# Minibinder variants against a Dielma fastidiosa HAD superfamily hydrolase

The target is a HAD superfamily hydrolase (TIGR01509 family) from Dielma fastidiosa.

Target sequence, possibly one domain of the protein: MKKKGILFDFNGTLFWDSHYHELAWNAMSEKLRGVPMSHEELTSKMHGRNNKQVLEMIFTHPIDDDYSRQLSEEKEASYRQMCLENPESFKLAPGVIDLLNELKAHNVPMNIASASIKPNIDFFVEHFQLANWFDPDKIVYDDGSHENKISMFKTAAELIGIPVEESVIVEDSVSGIQFGKAVHATVIALGDESKDARFKELGVDGIIRDFTEFDRSILF

Starting binder sequence: SLMARLASMSPEEKSVLRVAAQARKARGPDGDDEDEAAMSQLISEDFMEELMTFSDEEIDALLR

The two are predicted to dock like this:
């Protein structure tokens, strides 16, 4: 049975941007503690963590919300600058544009649910011309009203007029997959072969390496 | 309190927390903690540490 629409995570899914975040965090770490992030910090300690949690790992103690917000905004501005200064990788992931064009041509409802902040969303909308495929006013992002991605996925589906359990969700993170399964959506995981055992354990409905592998027949 | 936080959770949130907490207990503190990342989005670090002191059966009962 065809699903009613599709919800995309953005960072790590439609846009493979981990290296830009790593550059920004390295700069922030060097500013705050005199050394860049360690390999372990970048590869294992940051996954699924929000900016405050990463900052508290750098400081090795809690920090107040106002200071966390100030540093987070500085880190995200640095991240956006890293994207502009390193344009070779500043493009949507392989197969995304073709998929989005096909979904649009078949009138498949689609939306983005992102843990990113509004300045980043505005930056992505502008630089990737996302309005060609998505309604920017319906993109769900971290506006302080969502406790976690369960709320984000439900809201993103509602805004495009579909039941969330009749959606396809594409995610690259364990936490995003877990929240997608919790709302009873069809979950397609994106990642390399090293993640296959974990994704299978989580009960994903499919695994892709990039969007050239996405099975269109579940939607149209 | 942990109990007040748990009582405020939706069934979907409880389902994620229950599975993630039990997987974290089974795997132990070593290695990549992506299950801890899901838990950290649902409860504070202090509450996470408190939850880890409960048995699997107790966690099931609290988060059913």

All structures and binding outcomes here are computational estimates, and none has been measured.

Variant 1. E12Y+A38R changes two helical positions of the starting binder, which is the first baseline. Glu12 forms a salt bridge with the target's Lys154 and rests against its Ile150 and Ala182, while Ala38 sits against target Ser175. By the model, the variant is far less likely to bind, and it has no reliable placement on the target. Losing the charge pair or crowding Ala38's site could each be responsible.

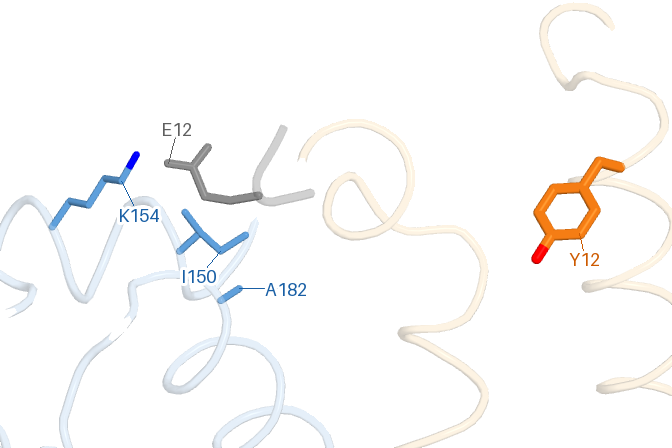
E12Y laid onto the baseline's pose near target Ile150, Lys154 and Ala182, with the old side chain gray, the new one orange and target residues blue. Only one of the repeated predictions is pictured each time, with dashes for its possible hydrogen bonds; some don't hold up in repeat predictions, and the text doesn't count them.

Variant 2. In V19S+R24A+D35E, Val19 and Arg24 of helix 2 have no lasting target contact, and Asp35 of helix 3 pairs with the target's Arg198. The score is about level with the baseline's. Glu35 keeps the salt bridge, Ser19 only grazes target Gln178, and Ala24 stays clear. Preserving the negative charge probably makes the longer side chain at 35 acceptable. The swaps are not kept.

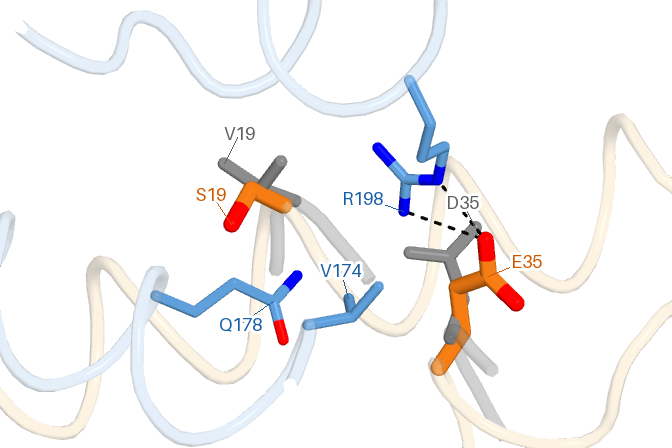
D35E and V19S with target Val174, Gln178 and Arg198.

Variant 3. E13N+Q41N shortens two polar side chains. Glu13 hydrogen-bonds to the target's Asn148 and lies against its Ile150; Gln41 hydrogen-bonds to its Ser175 and lies against its Phe179. This pair is far inferior by the score, and the model cannot dock it with confidence. Asparagine may be too short to reach the same partners, though neither swap is tested alone.

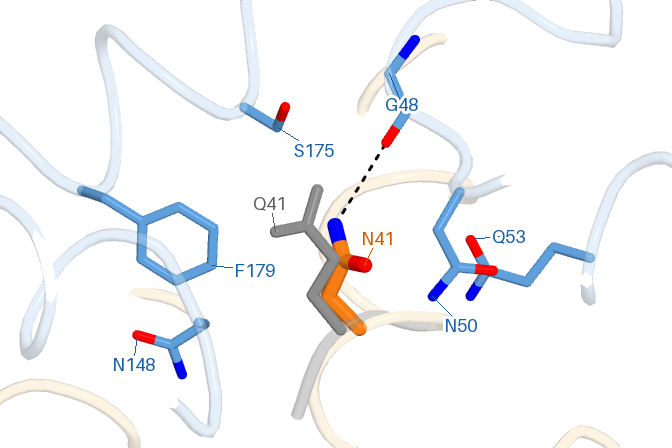
Q41N with target residues including Asn148, Ser175 and Phe179.

Variant 4. E34A+D35T+Q41Y alters three residues of helix 3. On the target, Glu34 touches Val174, Asp35 pairs with Arg198, and Gln41 meets Ser175 and Phe179. Predicted binding becomes much less likely, with no dependable pose to inspect. The swaps remove two acids and put a large ring in place of an amide, so the cause cannot be narrowed to one position.

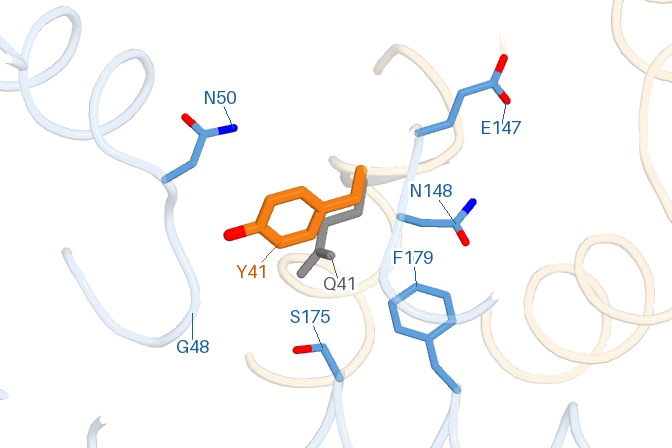
Q41Y with target residues including Asn148, Ser175 and Phe179.

Variant 5. E12D+D33Y+E34Q replaces Glu12, the partner of target Lys154; Asp33, a loop residue that brushes target Arg49; and Glu34, which rests on target Val174. The result is far inferior by the score, and its position on the target is uncertain. A shorter acid at 12, bulk in the loop and the charge lost at 34 are all possible causes.

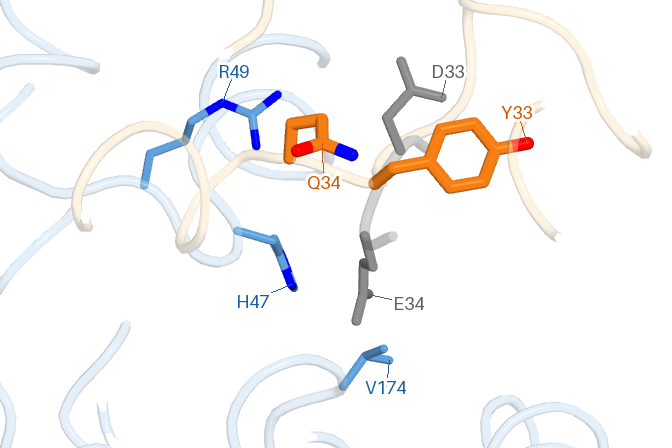
D33Y and E34Q laid onto the baseline's pose, with target His47, Arg49 and Val174.

Variant 6. R5N swaps a helix 1 arginine that only just reaches the target's Glu147. The model finds it about as likely to bind as the baseline. Asn5 has no lasting contact, while the binder's Glu34 gains a hydrogen bond to the backbone of target Val174. Arg5 appears to contribute little in this design, and the swap is not kept.

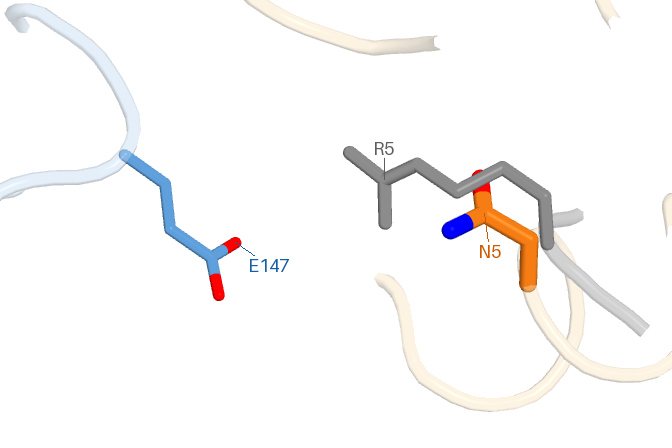
R5N with target Glu147.

Variant 7. V16M+D32L changes Val16, which sits in helix 2 against the target's Gln178 and Phe179, and Asp32, a loop residue with no consistent target contact. Binding is far less likely by the model, which settles on no trustworthy pose. Methionine may be too long for a site that suits compact valine, but replacing an exposed acid with leucine could also disturb the loop.

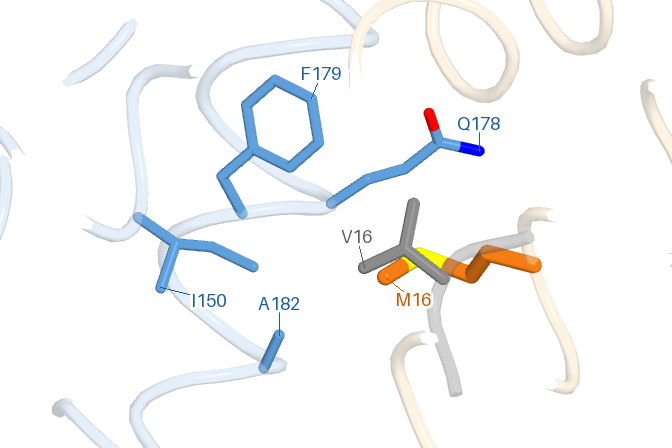
V16M with target Ile150, Gln178, Phe179 and Ala182.

Variant 8. E12D+D32Y shortens the acid that pairs with target Lys154 and puts a ring in place of Asp32, which has no regular partner. By the score it is far inferior, again without a credible pose. Aspartate keeps the charge but may lack glutamate's reach. Every variant that changes Glu12 fares badly, as do both that change Asp32, yet neither position is varied alone.

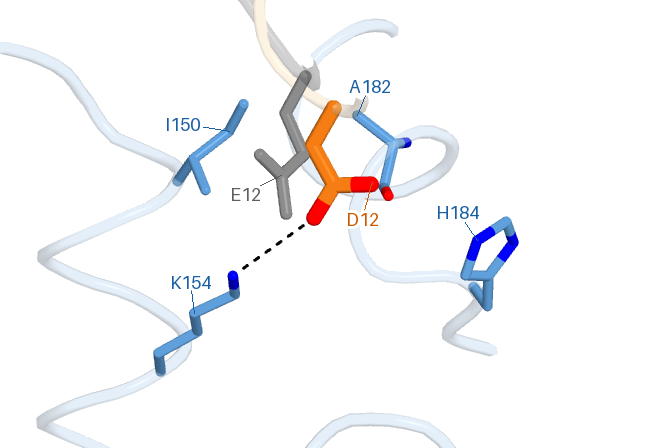
E12D with target Ile150, Lys154, Ala182 and His184.

Variant 9. E36R reverses the charge of a helix 3 residue in marginal contact with the target's Arg49. The variant is superior by the score and becomes the baseline. Arg36 lies close to target Arg49, where like charges would ordinarily repel, so its contacts do not explain the gain. One possibility is that it eases repulsion within the binder, whose residues 32 to 36 were all acidic.

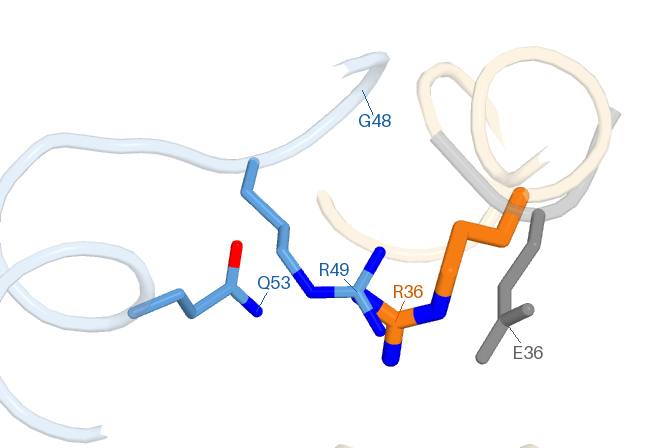
E36R with target Gly48, Arg49 and Gln53.

Variant 10. V19Q puts an amide at a helix 2 position where valine makes no regular target contact. The predicted likelihood of binding is essentially unchanged. Gln19 finds no steady partner either, although the binder's Ser40 gains a hydrogen bond to the backbone of target Gly48. The position seems tolerant in this setting, and the baseline stays as it is.

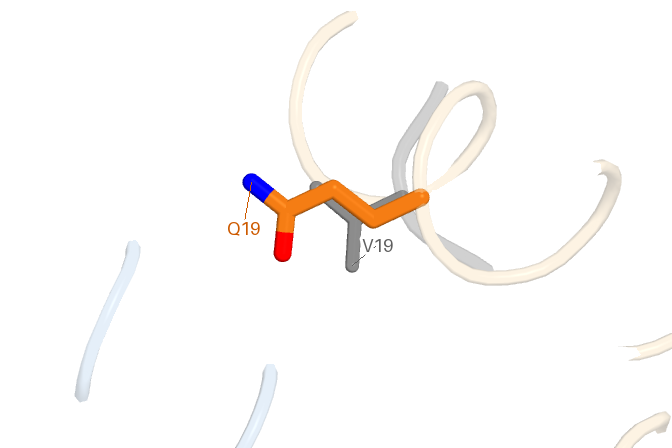
V19Q, with no target residue near enough to be drawn.

Variant 11. A38Y enlarges a helix 3 alanine that now lies against both Ser175 and Phe179 of the target. The model rates binding as far less likely. Tyr38 touches target Ser175 and both packs against and hydrogen-bonds to Gln178, but no longer contacts Phe179. A small side chain probably lets the helix sit close to the target, which would also fit the result with Arg38 in variant 1.

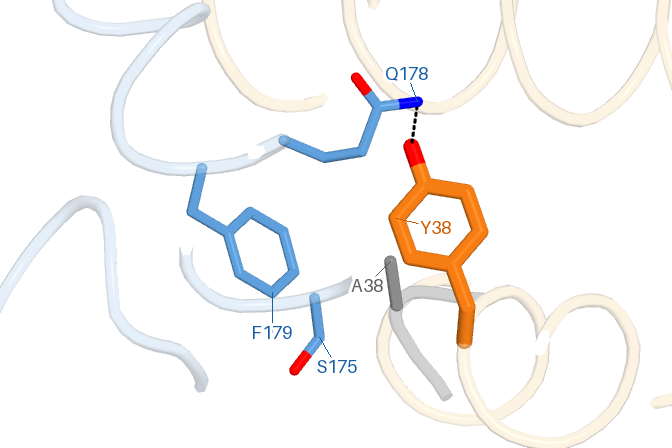
A38Y with target Ser175, Gln178 and Phe179.

Variant 12. D33I replaces the loop aspartate, which in this baseline forms a salt bridge with the target's Arg49. It is inferior by the score. Ile33 leans on target His47 instead, and the charge pair is gone. That loss may contribute, but a bulky, branched, nonpolar residue may also simply be a poor fit where two polar loops meet.

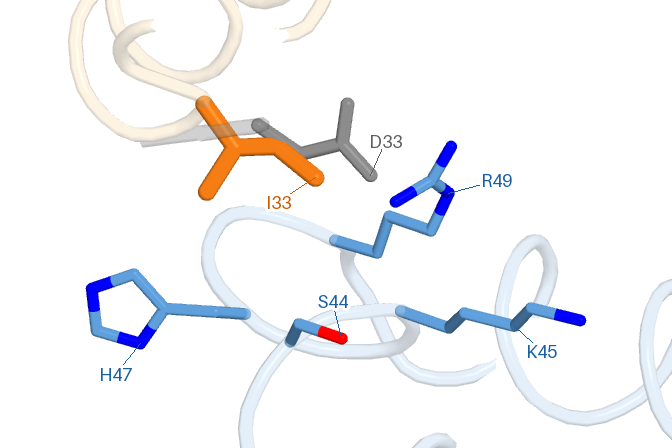
D33I with target Ser44, Lys45, His47 and Arg49.

Variant 13. V19Q+D33G+F47Q removes the side chain of Asp33, the partner of target Arg49, and changes Val19 and helix 4's Phe47, neither of which steadily touches the target. By the model, this variant is more likely to bind, and all three swaps enter the baseline. Gly33 lightly touches target His47 and Gly48, while neither glutamine has a lasting contact. The salt bridge is evidently dispensable here. Glycine may let the loop settle closer, and V19Q alone made no difference, but the effects of D33G and F47Q cannot be separated.

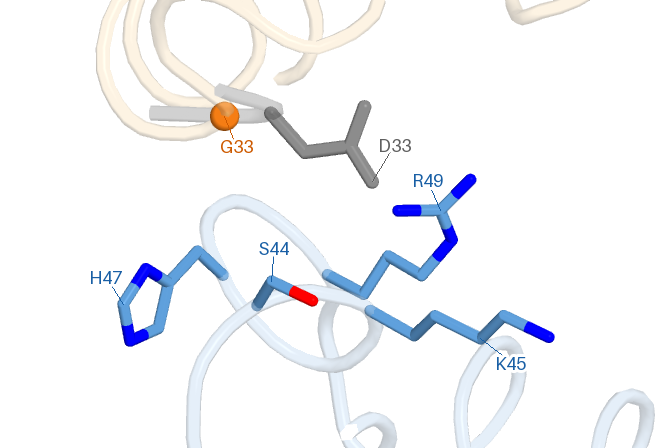
D33G with target Ser44, Lys45, His47 and Arg49.

Variant 14. A23G+D35Y changes two neighbors of the target's Arg198: Ala23 in helix 2 grazes it, and Asp35 forms a salt bridge with it. The variant and the baseline are roughly equal by the score. Tyr35 packs against target Val174 and Arg198 and hydrogen-bonds to Glu201, while Gly23 makes no lasting contact. The binder's Glu34 takes over the pairing with Arg198, and its Arg5 loses a salt bridge to target Glu147. Gains and losses may cancel, and the pair is not kept.

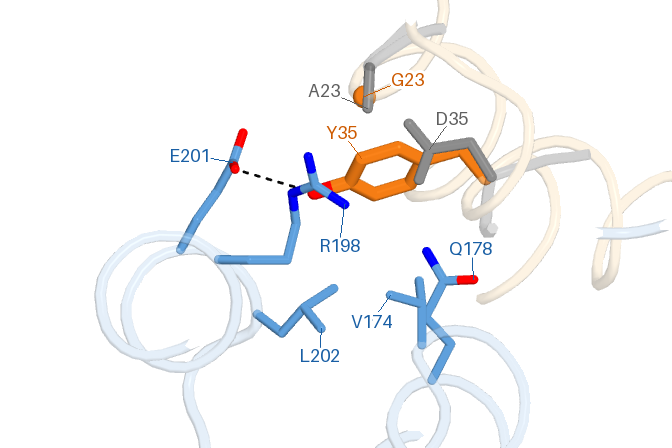
D35Y and A23G with target Val174, Gln178, Arg198, Glu201 and Leu202.

Variant 15. G31D+D35Y again replaces the aspartate paired with target Arg198, this time along with Gly31, a loop residue with no steady contact. The combination is superior by the score and becomes the baseline. Tyr35 lies against the target's Val174, Gln178, Arg198 and Leu202 and hydrogen-bonds to its Glu201, a mixed surface that suits a ring with a polar tip. Asp31 has no regular partner, but the backbone of binder Asp32 now hydrogen-bonds to target His47. The binder's Glu34 gains packing on Arg198 as its Arg27 loses it. Since D35Y brought no gain alongside A23G, Asp31 may help shape the loop, or Gly23 may have masked a benefit.

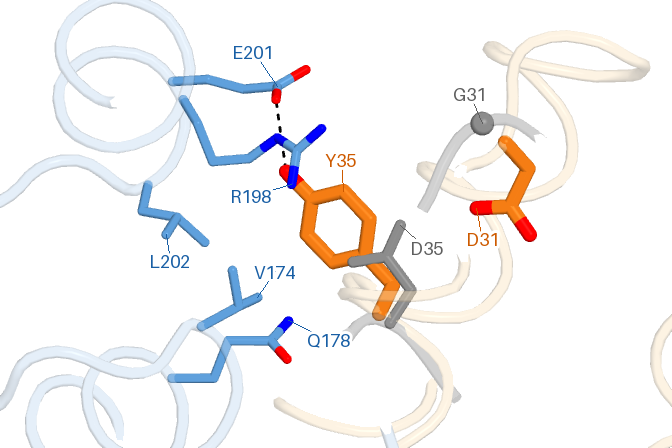
D35Y and G31D with target Val174, Gln178, Arg198, Glu201 and Leu202.

Variant 16. Q19A trims Gln19, which in this baseline hydrogen-bonds to the target's Gln178. The model considers the variant less likely to bind. Ala19 hardly reaches Gln178. The binder's Asp32 also loses its bonds to target His47 and Arg198, and its Tyr35 loses the bond to target Glu201. New links from binder Glu34 to target Arg198 and binder Glu45 to target Gln53 apparently do not compensate. Position 19, tolerant earlier, seems to matter once its surroundings have changed.

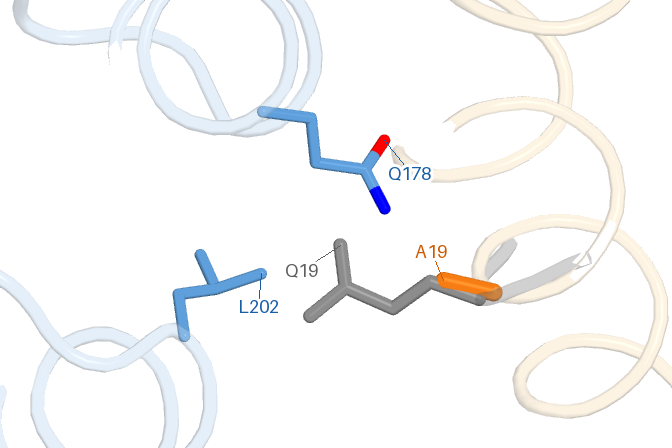
Q19A with target Gln178 and Leu202.

Variant 17. Q41K puts a positive charge in place of Gln41, which now packs against the target's Asn148 and Phe179 and hydrogen-bonds to the backbone of its Lys149. By the score, it is far inferior. Lys41 keeps only the Phe179 contact. The binder's Asp32 and Glu34 let go of target His47, and its Asp31 and Glu34 replace Asp32 in pairing with target Arg198. The site probably needs both glutamine's length and its neutral amide, consistent with the variants carrying Asn41 and Tyr41.

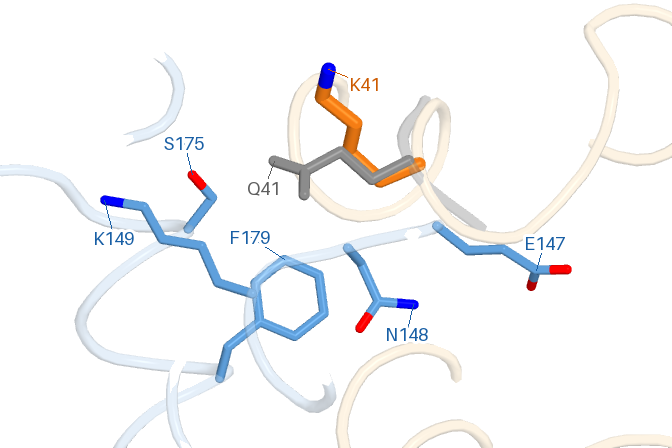
Q41K with target Glu147, Asn148, Lys149, Ser175 and Phe179.

Variant 18. G33Y adds a large ring where Gly33 skims the target's His47 and Gly48. Predicted binding is much less likely. Tyr33 rests on His47, but the binder's Asp32 and Glu34 lose their hydrogen bonds to that residue, and Glu34 displaces Asp32 as the partner of target Arg198. As with isoleucine, bulk at 33 seems to keep the binder's loop from seating well.

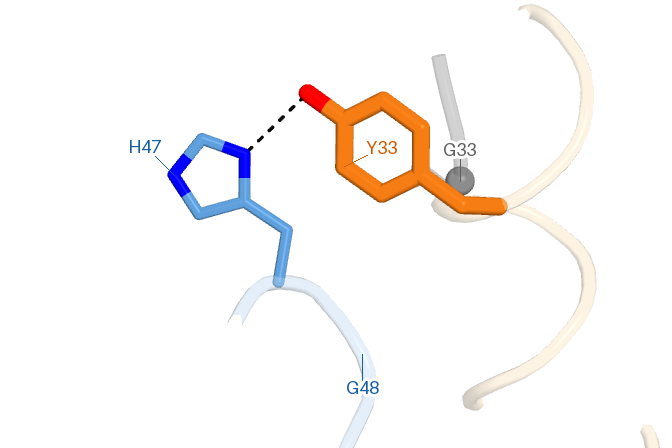
G33Y with target His47 and Gly48.

The best design overall is variant 15, which carries V19Q+G31D+D33G+D35Y+E36R+F47Q. It is far superior to the starting binder by the score, and its interface is predicted with confidence.

Final binder sequence: SLMARLASMSPEEKSVLRQAAQARKARGPDDDGEYRAAMSQLISEDQMEELMTFSDEEIDALLR

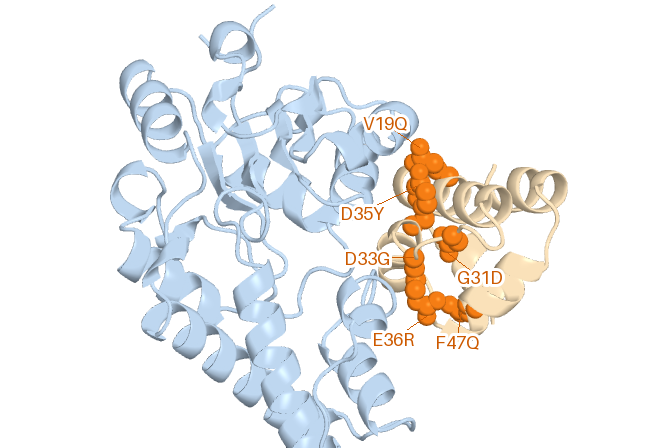
The final complex, with the target pale blue, the binder pale orange and side chains that differ from the start as orange spheres.

The predictions favor a binder whose helices 2 and 3 surround the target's Phe179 with Val16, Ala38, Gln41 and Leu42. Single swaps give the clearest support for a small residue at 38 and glutamine at 41. Glutamine at 19 is also favored in the final setting, where it bonds to target Gln178. Glu12 pairing with target Lys154, Glu13 bonding to target Asn148 and compact Val16 look worth keeping, though that evidence comes only from combined swaps.

Around the binder's loop, the model favors glycine at 33, with Asp32 and Glu34 holding the target's His47 and Arg198. Tyrosine at 35 suits the target patch of Val174, Arg198, Glu201 and Leu202, although its gain appears only together with Asp31. Arginine is favored over glutamate at 36, for reasons the contacts leave open.

The predictions argue against bulk at binder positions 33 and 38, lysine at 41 and trimming 19 to alanine, and more tentatively against shortening 12 or 13 or making 32 nonpolar. An added contact is a poor guide on its own: Tyr33 and Tyr38 both gain one, and both are far less likely to bind by the model.